# Reading a nanobody interface on a mycobacterial alpha-mannosidase

The surface this nanobody covers on *Mycobacterium tuberculosis* alpha-mannosidase is a patch of strands and adjoining loops, mixing hydrophobic side chains with aspartates and arginines. All structures and changes in binding here come from computation, not experiment.

Target sequence: MPFTLGAGAHLQADIALSIPAGAPPGPYPVRAQLRVVDTAVPAAWRQVVEDVCVVTVGADSDLEELVYLVDGPADIELAAGDRARLAVTIGSRAHAELALDAHSISPWGTWEWIGPPALGAVLPARGMAKLAFDVTPPAWLEPGQWWALVRVGCAGQLVYSPAVKVSVT

Starting nanobody: DVQLVESGGGLVQPGGSLRLSCAASESIISRNNMAWYRQGPGEQRELVAVILLDGFALYADSVKGRFTISRDNAKNMVYLLMSNLRPEDTAVYYCNRRSTAPWGQGTQVTVSS

Backbone model:
Amino acid sequence: MPFTLGAGAHLQADIALSIPAGAPPGPYPVRAQLRVVDTAVPAAWRQVVEDVCVVTVGADSDLEELVYLVDGPADIELAAGDRARLAVTIGSRAHAELALDAHSISPWGTWEWIGPPALGAVLPARGMAKLAFDVTPPAWLEPGQWWALVRVGCAGQLVYSPAVKVSVT
Amino acid sequence: DVQLVESGGGLVQPGGSLRLSCAASESIISRNNMAWYRQGPGEQRELVAVILLDGFALYADSVKGRFTISRDNAKNMVYLLMSNLRPEDTAVYYCNRRSTAPWGQGTQVTVSS
Repeated sequence: MPFTLGAGAHLQADIALSIPAGAPPGPYPVRAQLRVVDTAVPAAWRQVVEDVCVVTVGADSDLEELVYLVDGPADIELAAGDRARLAVTIGSRAHAELALDAHSISPWGTWEWIGPPALGAVLPARGMAKLAFDVTPPAWLEPGQWWALVRVGCAGQLVYSPAVKVSVT
Repeated sequence: DVQLVESGGGLVQPGGSLRLSCAASESIISRNNMAWYRQGPGEQRELVAVILLDGFALYADSVKGRFTISRDNAKNMVYLLMSNLRPEDTAVYYCNRRSTAPWGQGTQVTVSS
């Protein structure tokens, strides 16, 4: 879907998804791909591909999922220069230990203070793990509101938290 | 508004047992994963056990093997059976669908000789 954005502009678009009749049951990552045709933009920025959600076919209840969001995250309110945590708790049905990778997801321009971008952890067999990212707005930051969420990868699954509000006063 | 009512707490000796109950004023319990949390003196509230809609249960390491979470969706009830209680289990116990939802009053469990 071609479109043109000016500097500082944003676009919100709805995309309809169709599931082929023969698609096997299971999770399917949805990928967004952006291609920029403006040659004034550096080549490294002319194509972006990112997983944006997971669609589960044939389903679904969480009964077949090995890895689950069991708690968190919460809205965050703090003063500039203070510290808070963006945290989730992940549970496992697996009979073995699993490796997690997790990412904080937040708007452009916040990655220096909502992060780190990636975090590794161990998810115990039939247990739980808590994952937390620091939120450390610099003392000079003007008051404002942003969004953030956590994406967790484990055992071939992606688990996304709800987005939460980050309010800096 | 929706209320969560915890009950069944009390004073018990080490090694004893208690069964906590959680009721809601609406069909909250039958439509959500549910959890028990606890908050000891001077401590932050911590997750103790989770029960999914299908009855699959998860436990914090500190209570695994001693506590059992269960649900009765028809009665809109969640339970926590606590066995082999220890002094460190002393806390106010809360049920909730998630840590960000409004809390009930909780029920006090005290384990003391």

Numbering runs sequentially along each chain, without an antibody scheme. Initially, the binder's framework Y37 hydrogen-bonds to target D71, and L47 meets M128. In CDR2, V50 touches target V70, L52 touches Y68, D54 forms a salt bridge with R93, F56 lies against R93 and R126, and L58 covers R126, G127 and M128. In CDR3, S99 hydrogen-bonds to target D71 and T100 touches A74.

Every swap is in the binder. Each design is built on and compared with the reference, the best design so far.

## Design 1

What does D54N+L58M do to the starting nanobody?

It is predicted to be harmful. N54 lacks the charge that paired with target R93, and M58 is more flexible than leucine. Either could matter, but the binder cannot be placed reliably enough to tell.

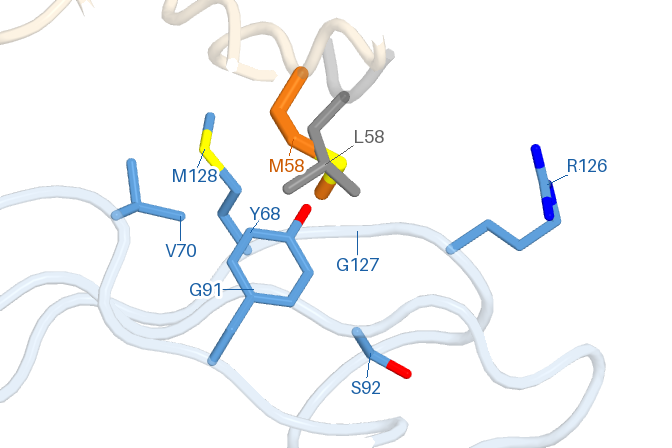
L58M near target R126, G127 and M128, with the old side chain gray, the new one orange and target residues blue. In every panel, a dashed line is a polar contact in that particular model; a bond that most other predictions lack is treated as absent in the text.

## Design 2

How does F56D+T100I fare?

This is a poorer predicted binder, with no dependable pose. Aspartate might seem suited to target R93 and R126, but it sacrifices the ring that lay against them. The effect of I100 cannot be separated out.

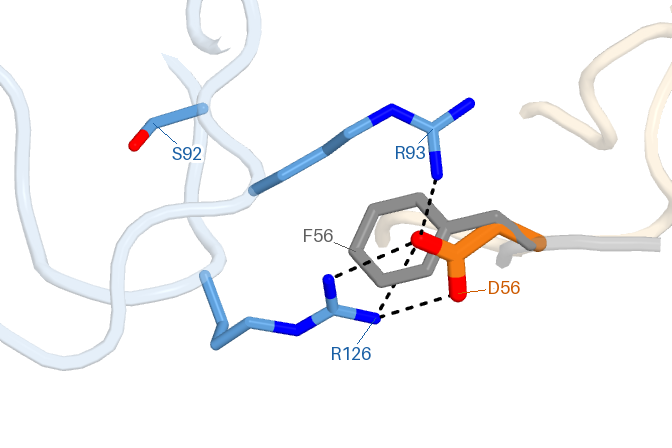
F56D beside target S92, R93 and R126.

## Design 3

What follows from S99R+T100N?

The pair is predicted to be very helpful and becomes the reference. R99 replaces serine's hydrogen bonds to target D71 with a salt bridge and also touches A74. N100 keeps the A74 contact and adds hydrogen bonds to the side chain and backbone of D75. A positive charge and an amide plausibly suit this acidic stretch.

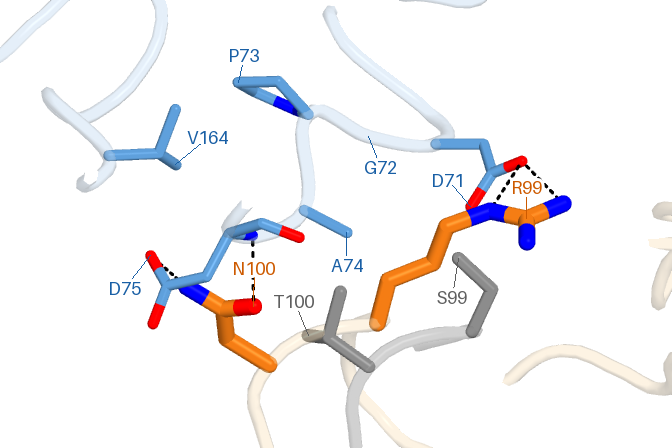
S99R+T100N with target D71, A74 and D75.

## Design 4

What happens with F56G alone?

It is a far poorer predicted binder, and its placement is uncertain. Glycine removes the side chain that covered target S92, R93 and R126. As this is the only swap, it suggests that F56 is an anchor.

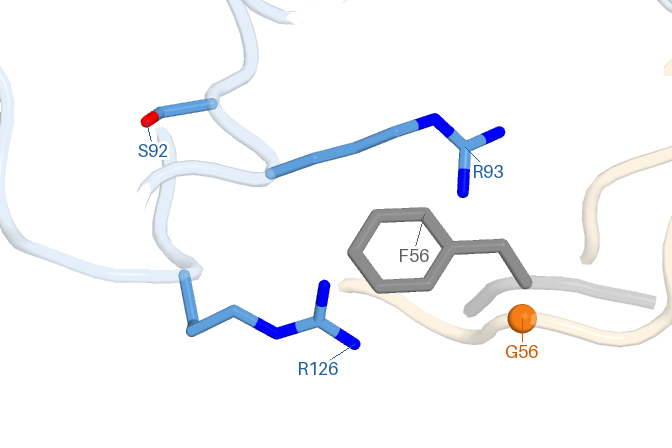
F56G near target S92, R93 and R126.

## Design 5

How does L52A+R98S compare?

It is a better predicted binder and takes over as the reference. A52 gives up leucine's contact with target Y68 and only grazes R93, while binder F56 now reaches Y68. The smaller residue may make room for that ring. Position 98 has no stable contact before or after, but could contribute indirectly.

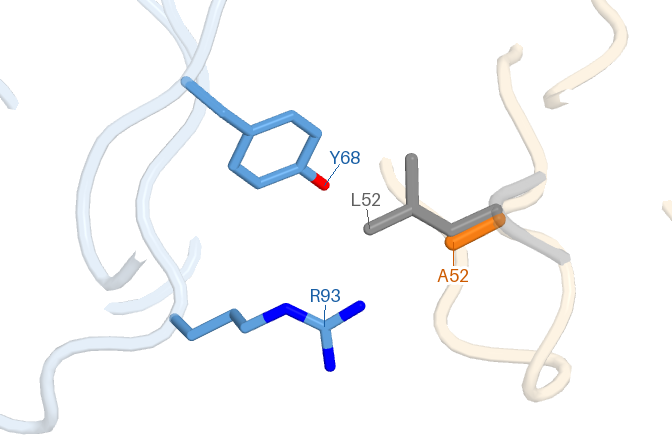
L52A beside target Y68 and R93.

## Design 6

What is the effect of F56Y+L58W?

The swaps are predicted to be harmful. Y56 hydrogen-bonds to target R126 but loses Y68 and S92. W58 reaches Y68, V70 and the S92 backbone but leaves R126 and G127. The new contacts apparently do not make up for the original fit.

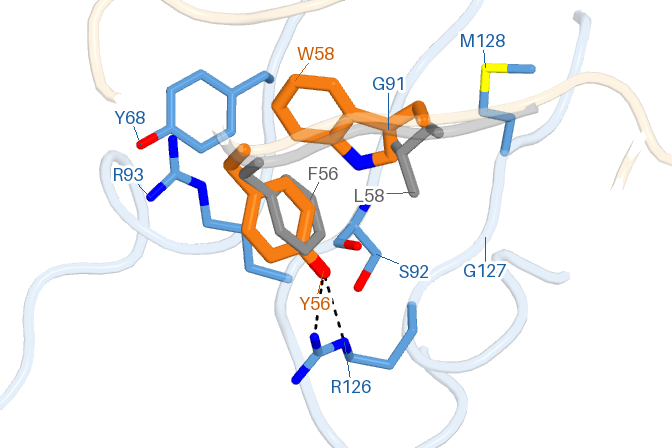
F56Y+L58W among target Y68, S92, R93, R126 and M128.

## Design 7

Where does S30R+R99S leave the design?

It is a poorer predicted binder. S99 hydrogen-bonds to target D71 and the G72 backbone, but the salt bridge goes, as does binder N100's bond to the D75 side chain. Position 30 makes no lasting contact either way, so losing R99 is the likelier cause.

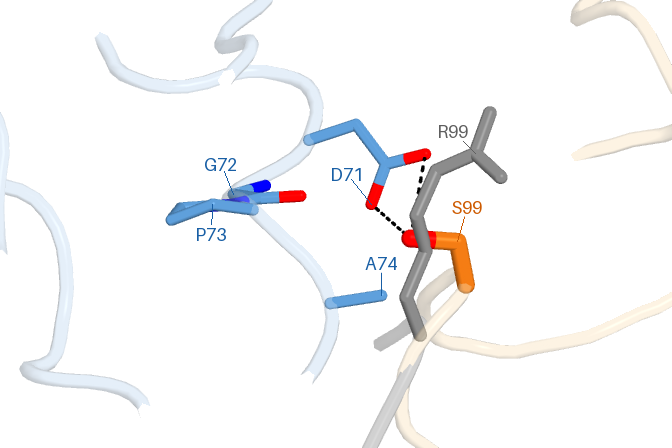
R99S beside target D71, G72 and A74.

## Design 8

What comes of N33F+F56A?

The combination is predicted to be very harmful, and no reliable pose emerges. N33 only brushed target Y68, whereas F56 covered Y68, S92, R93 and R126. Removing that ring could explain the loss, though F33 may add to it.

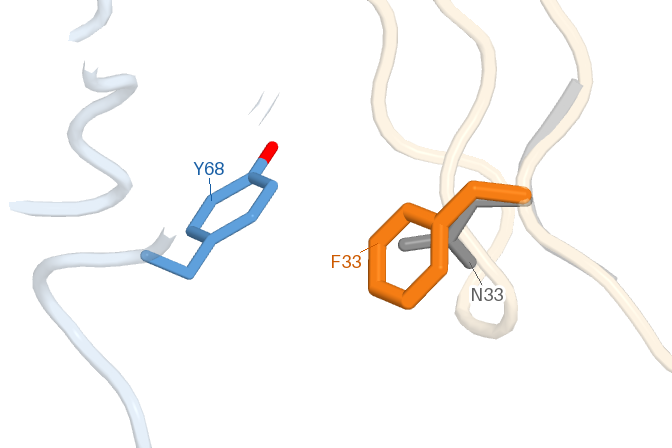
N33F near target Y68, with the variant laid onto the earlier design's pose.

## Design 9

And F56T+Y59T?

This is a much poorer predicted binder whose position is unresolved. Y59 scarcely met target M128, so the stronger suspect is T56, probably too short to span the surface that phenylalanine covered.

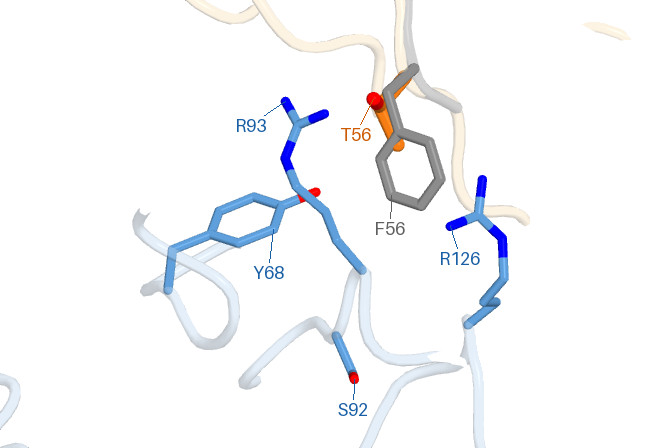
F56T near target Y68, S92, R93 and R126, overlaid on the earlier design's pose.

## Design 10

What does D54Q+R99Y bring?

It is predicted to be very harmful. Neutral side chains replace the partners of target R93 and D71, ruling out both salt bridges. That is a plausible cause, but the pose is too uncertain to show what the new residues do.

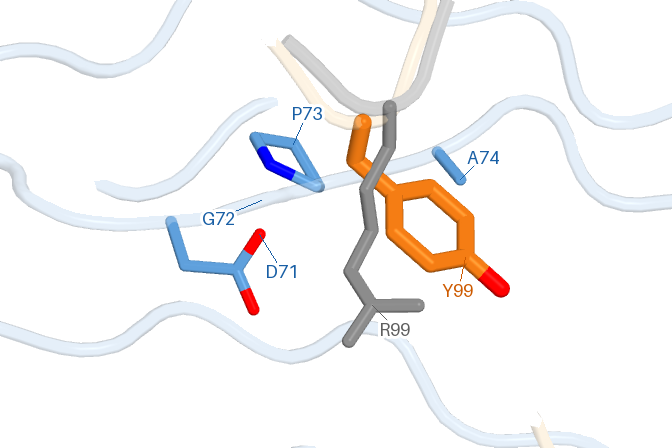
R99Y near target D71 and A74, superimposed on the earlier design's pose.

## Design 11

How does V50Y+N100G turn out?

The result is a far poorer predicted binder. Y50 adds target Y68 to valine's V70 contact, but G100 loses the hydrogen bonds to D75. The binder shifts, and its R99 lets go of D71 and A74. Either swap could drive the movement.

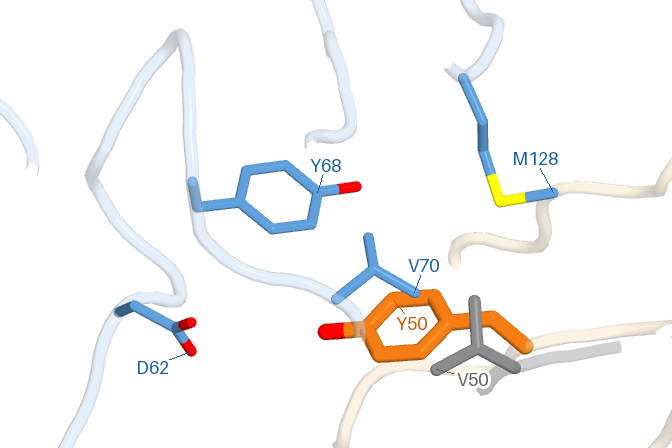
V50Y beside target Y68, V70 and M128.

## Design 12

What changes with R99K+N100S?

These swaps are predicted to be very harmful. K99 still touches target D71 and A74 and hydrogen-bonds to the G72 backbone, but forms no salt bridge. S100 loses D75 and only skims P73. Keeping a positive charge beside a polar residue seems insufficient; reach and geometry probably matter too.

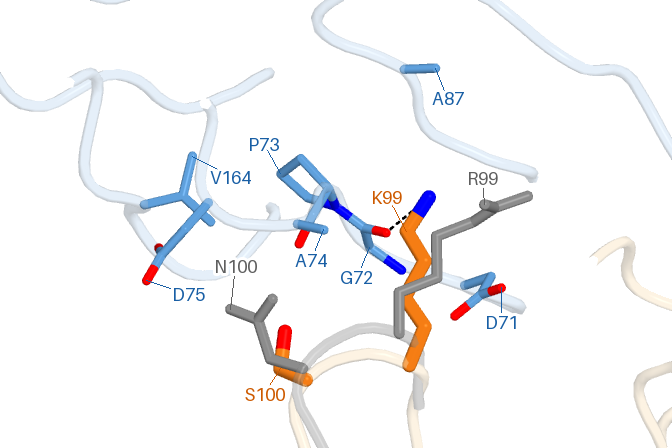
R99K+N100S along target D71, G72, P73, A74 and D75.

## Design 13

What about R99S+N100T?

It is a much poorer predicted binder. Both positions regain their starting residues and contacts, with S99 hydrogen-bonded to target D71 and T100 against A74. The salt bridge and the bonds to D75 disappear. The drop exceeds that of design 7, which kept N100, suggesting that asparagine has value of its own.

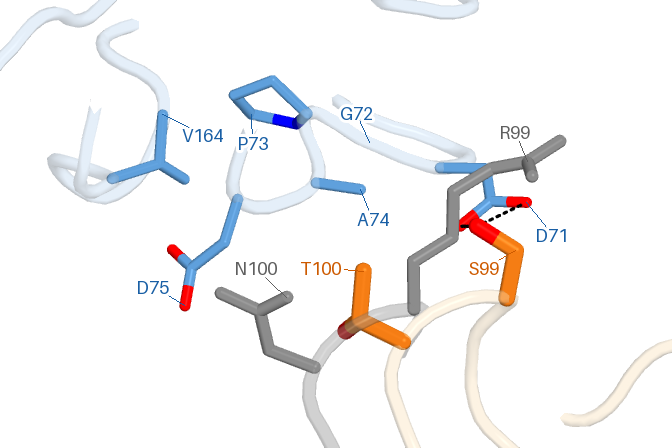
R99S+N100T with target D71, A74 and D75.

## Design 14

What does V50F do on its own?

It is predicted to be helpful and becomes the reference. F50 contacts both target Y68 and V70, where valine reached only V70. Binder L47 also gains V70, and A52 gains Y68. The ring probably fills out this hydrophobic patch. Tyrosine reached the same residues in design 11, but the accompanying N100G prevents a clean comparison.

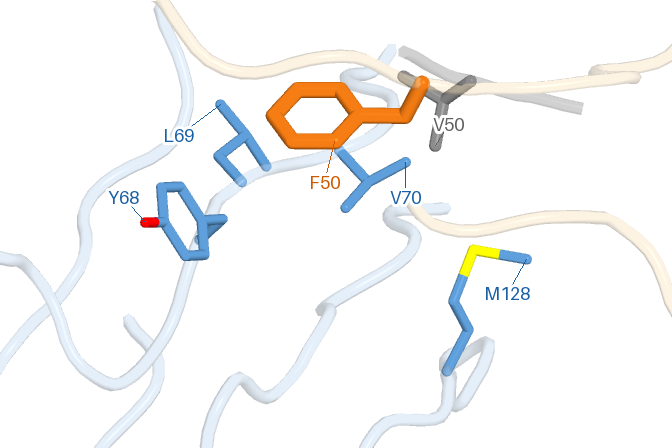
V50F beside target Y68, L69, V70 and M128.

## Design 15

How does the reference respond to A52Y+R99F?

It becomes a far poorer predicted binder. Y52 touches target Y68 and R93, while binder F56 loses Y68, perhaps through crowding. F99 meets target L69, D71, G72 and P162 but cannot form a salt bridge. Binder Y37 also loses its hold on D71.

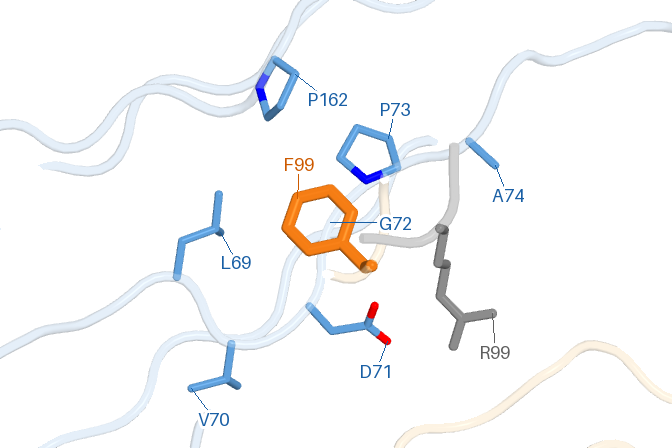
R99F among target L69, D71, G72 and P162.

## Design 16

What results from F56H+L58N?

The pair is predicted to be very harmful. Both new residues hydrogen-bond to target Y68, and N58 also bonds to the backbone of R126 and G127. However, H56 loses S92 and R126, and binder A52 loses Y68. Polar bonds, which must compete with water, seem a poor trade for hydrophobic coverage here.

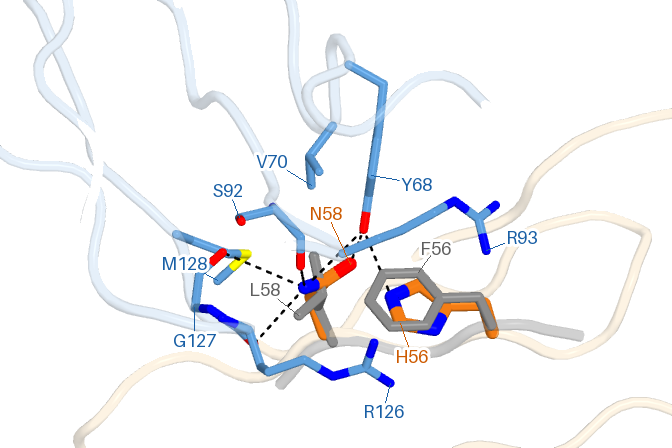
F56H+L58N near target Y68, R93, R126, G127 and M128.

## Design 17

How does D54F+L58Y perform?

It is a much poorer predicted binder, with no trustworthy placement. F54 cannot form the salt bridge to target R93, and Y58 may be too bulky where leucine fitted against G91, R126, G127 and M128. Neither explanation is tested separately.

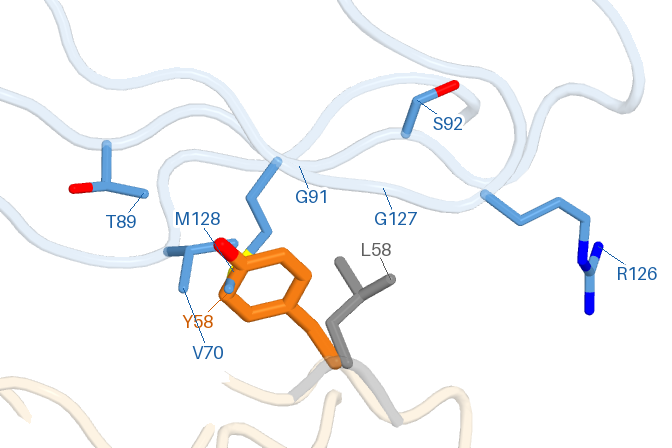
L58Y near target G91, R126, G127 and M128, laid onto the earlier design's pose.

## Design 18

What is the outcome of F56M+N100M?

It is predicted to be very harmful. M56 retains target R93 and R126 but misses Y68 and S92. M100 makes no stable contact, giving up A74 and D75, and binder R99 loses A74 too. Methionine appears to replace neither the ring's breadth nor the amide's hydrogen bonds.

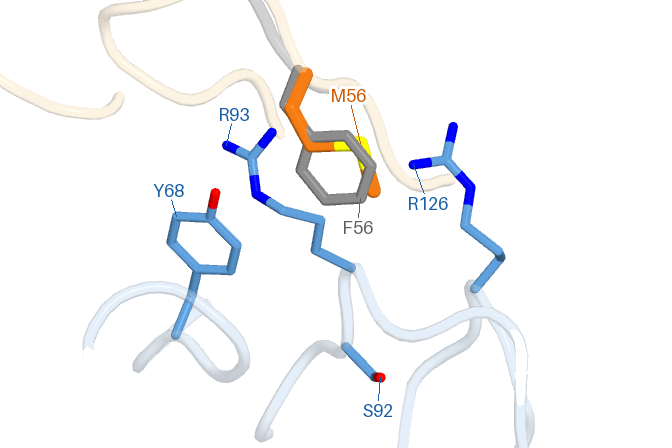
F56M beside target Y68, S92, R93 and R126.

## What the target wants

The best overall is design 14, which carries V50F+L52A+R98S+S99R+T100N. It is a far better predicted binder than the start, and its interface is modelled with confidence.

Final nanobody: DVQLVESGGGLVQPGGSLRLSCAASESIISRNNMAWYRQGPGEQRELVAFIALDGFALYADSVKGRFTISRDNAKNMVYLLMSNLRPEDTAVYYCNRSRNAPWGQGTQVTVSS

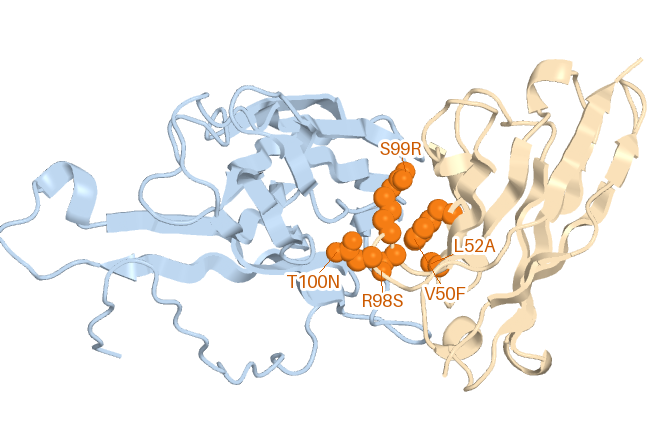
The final complex, with the target pale blue, the binder pale orange and side chains that differ from the start as orange spheres.

The predictions favor hydrophobic coverage from CDR2: F50 on target Y68 and V70, F56 across Y68, S92, R93 and R126, and L58 against G91, R126, G127 and M128. A small residue at binder position 52 appears to suit this arrangement, although A52 arrived together with S98.

They also favor well-matched polar partners: binder D54 for target R93, R99 for D71, and N100 for D75. Framework Y37 and L47 support the interface around target D71, V70 and M128, but were never swapped.

The predictions argue against replacing F56, making position 58 bulkier or polar, neutralizing D54, or giving up the R99 and N100 pair. Most of those warnings come from double swaps, so the firmest single-position lessons are to favor phenylalanine over valine at 50 and to keep the ring at 56.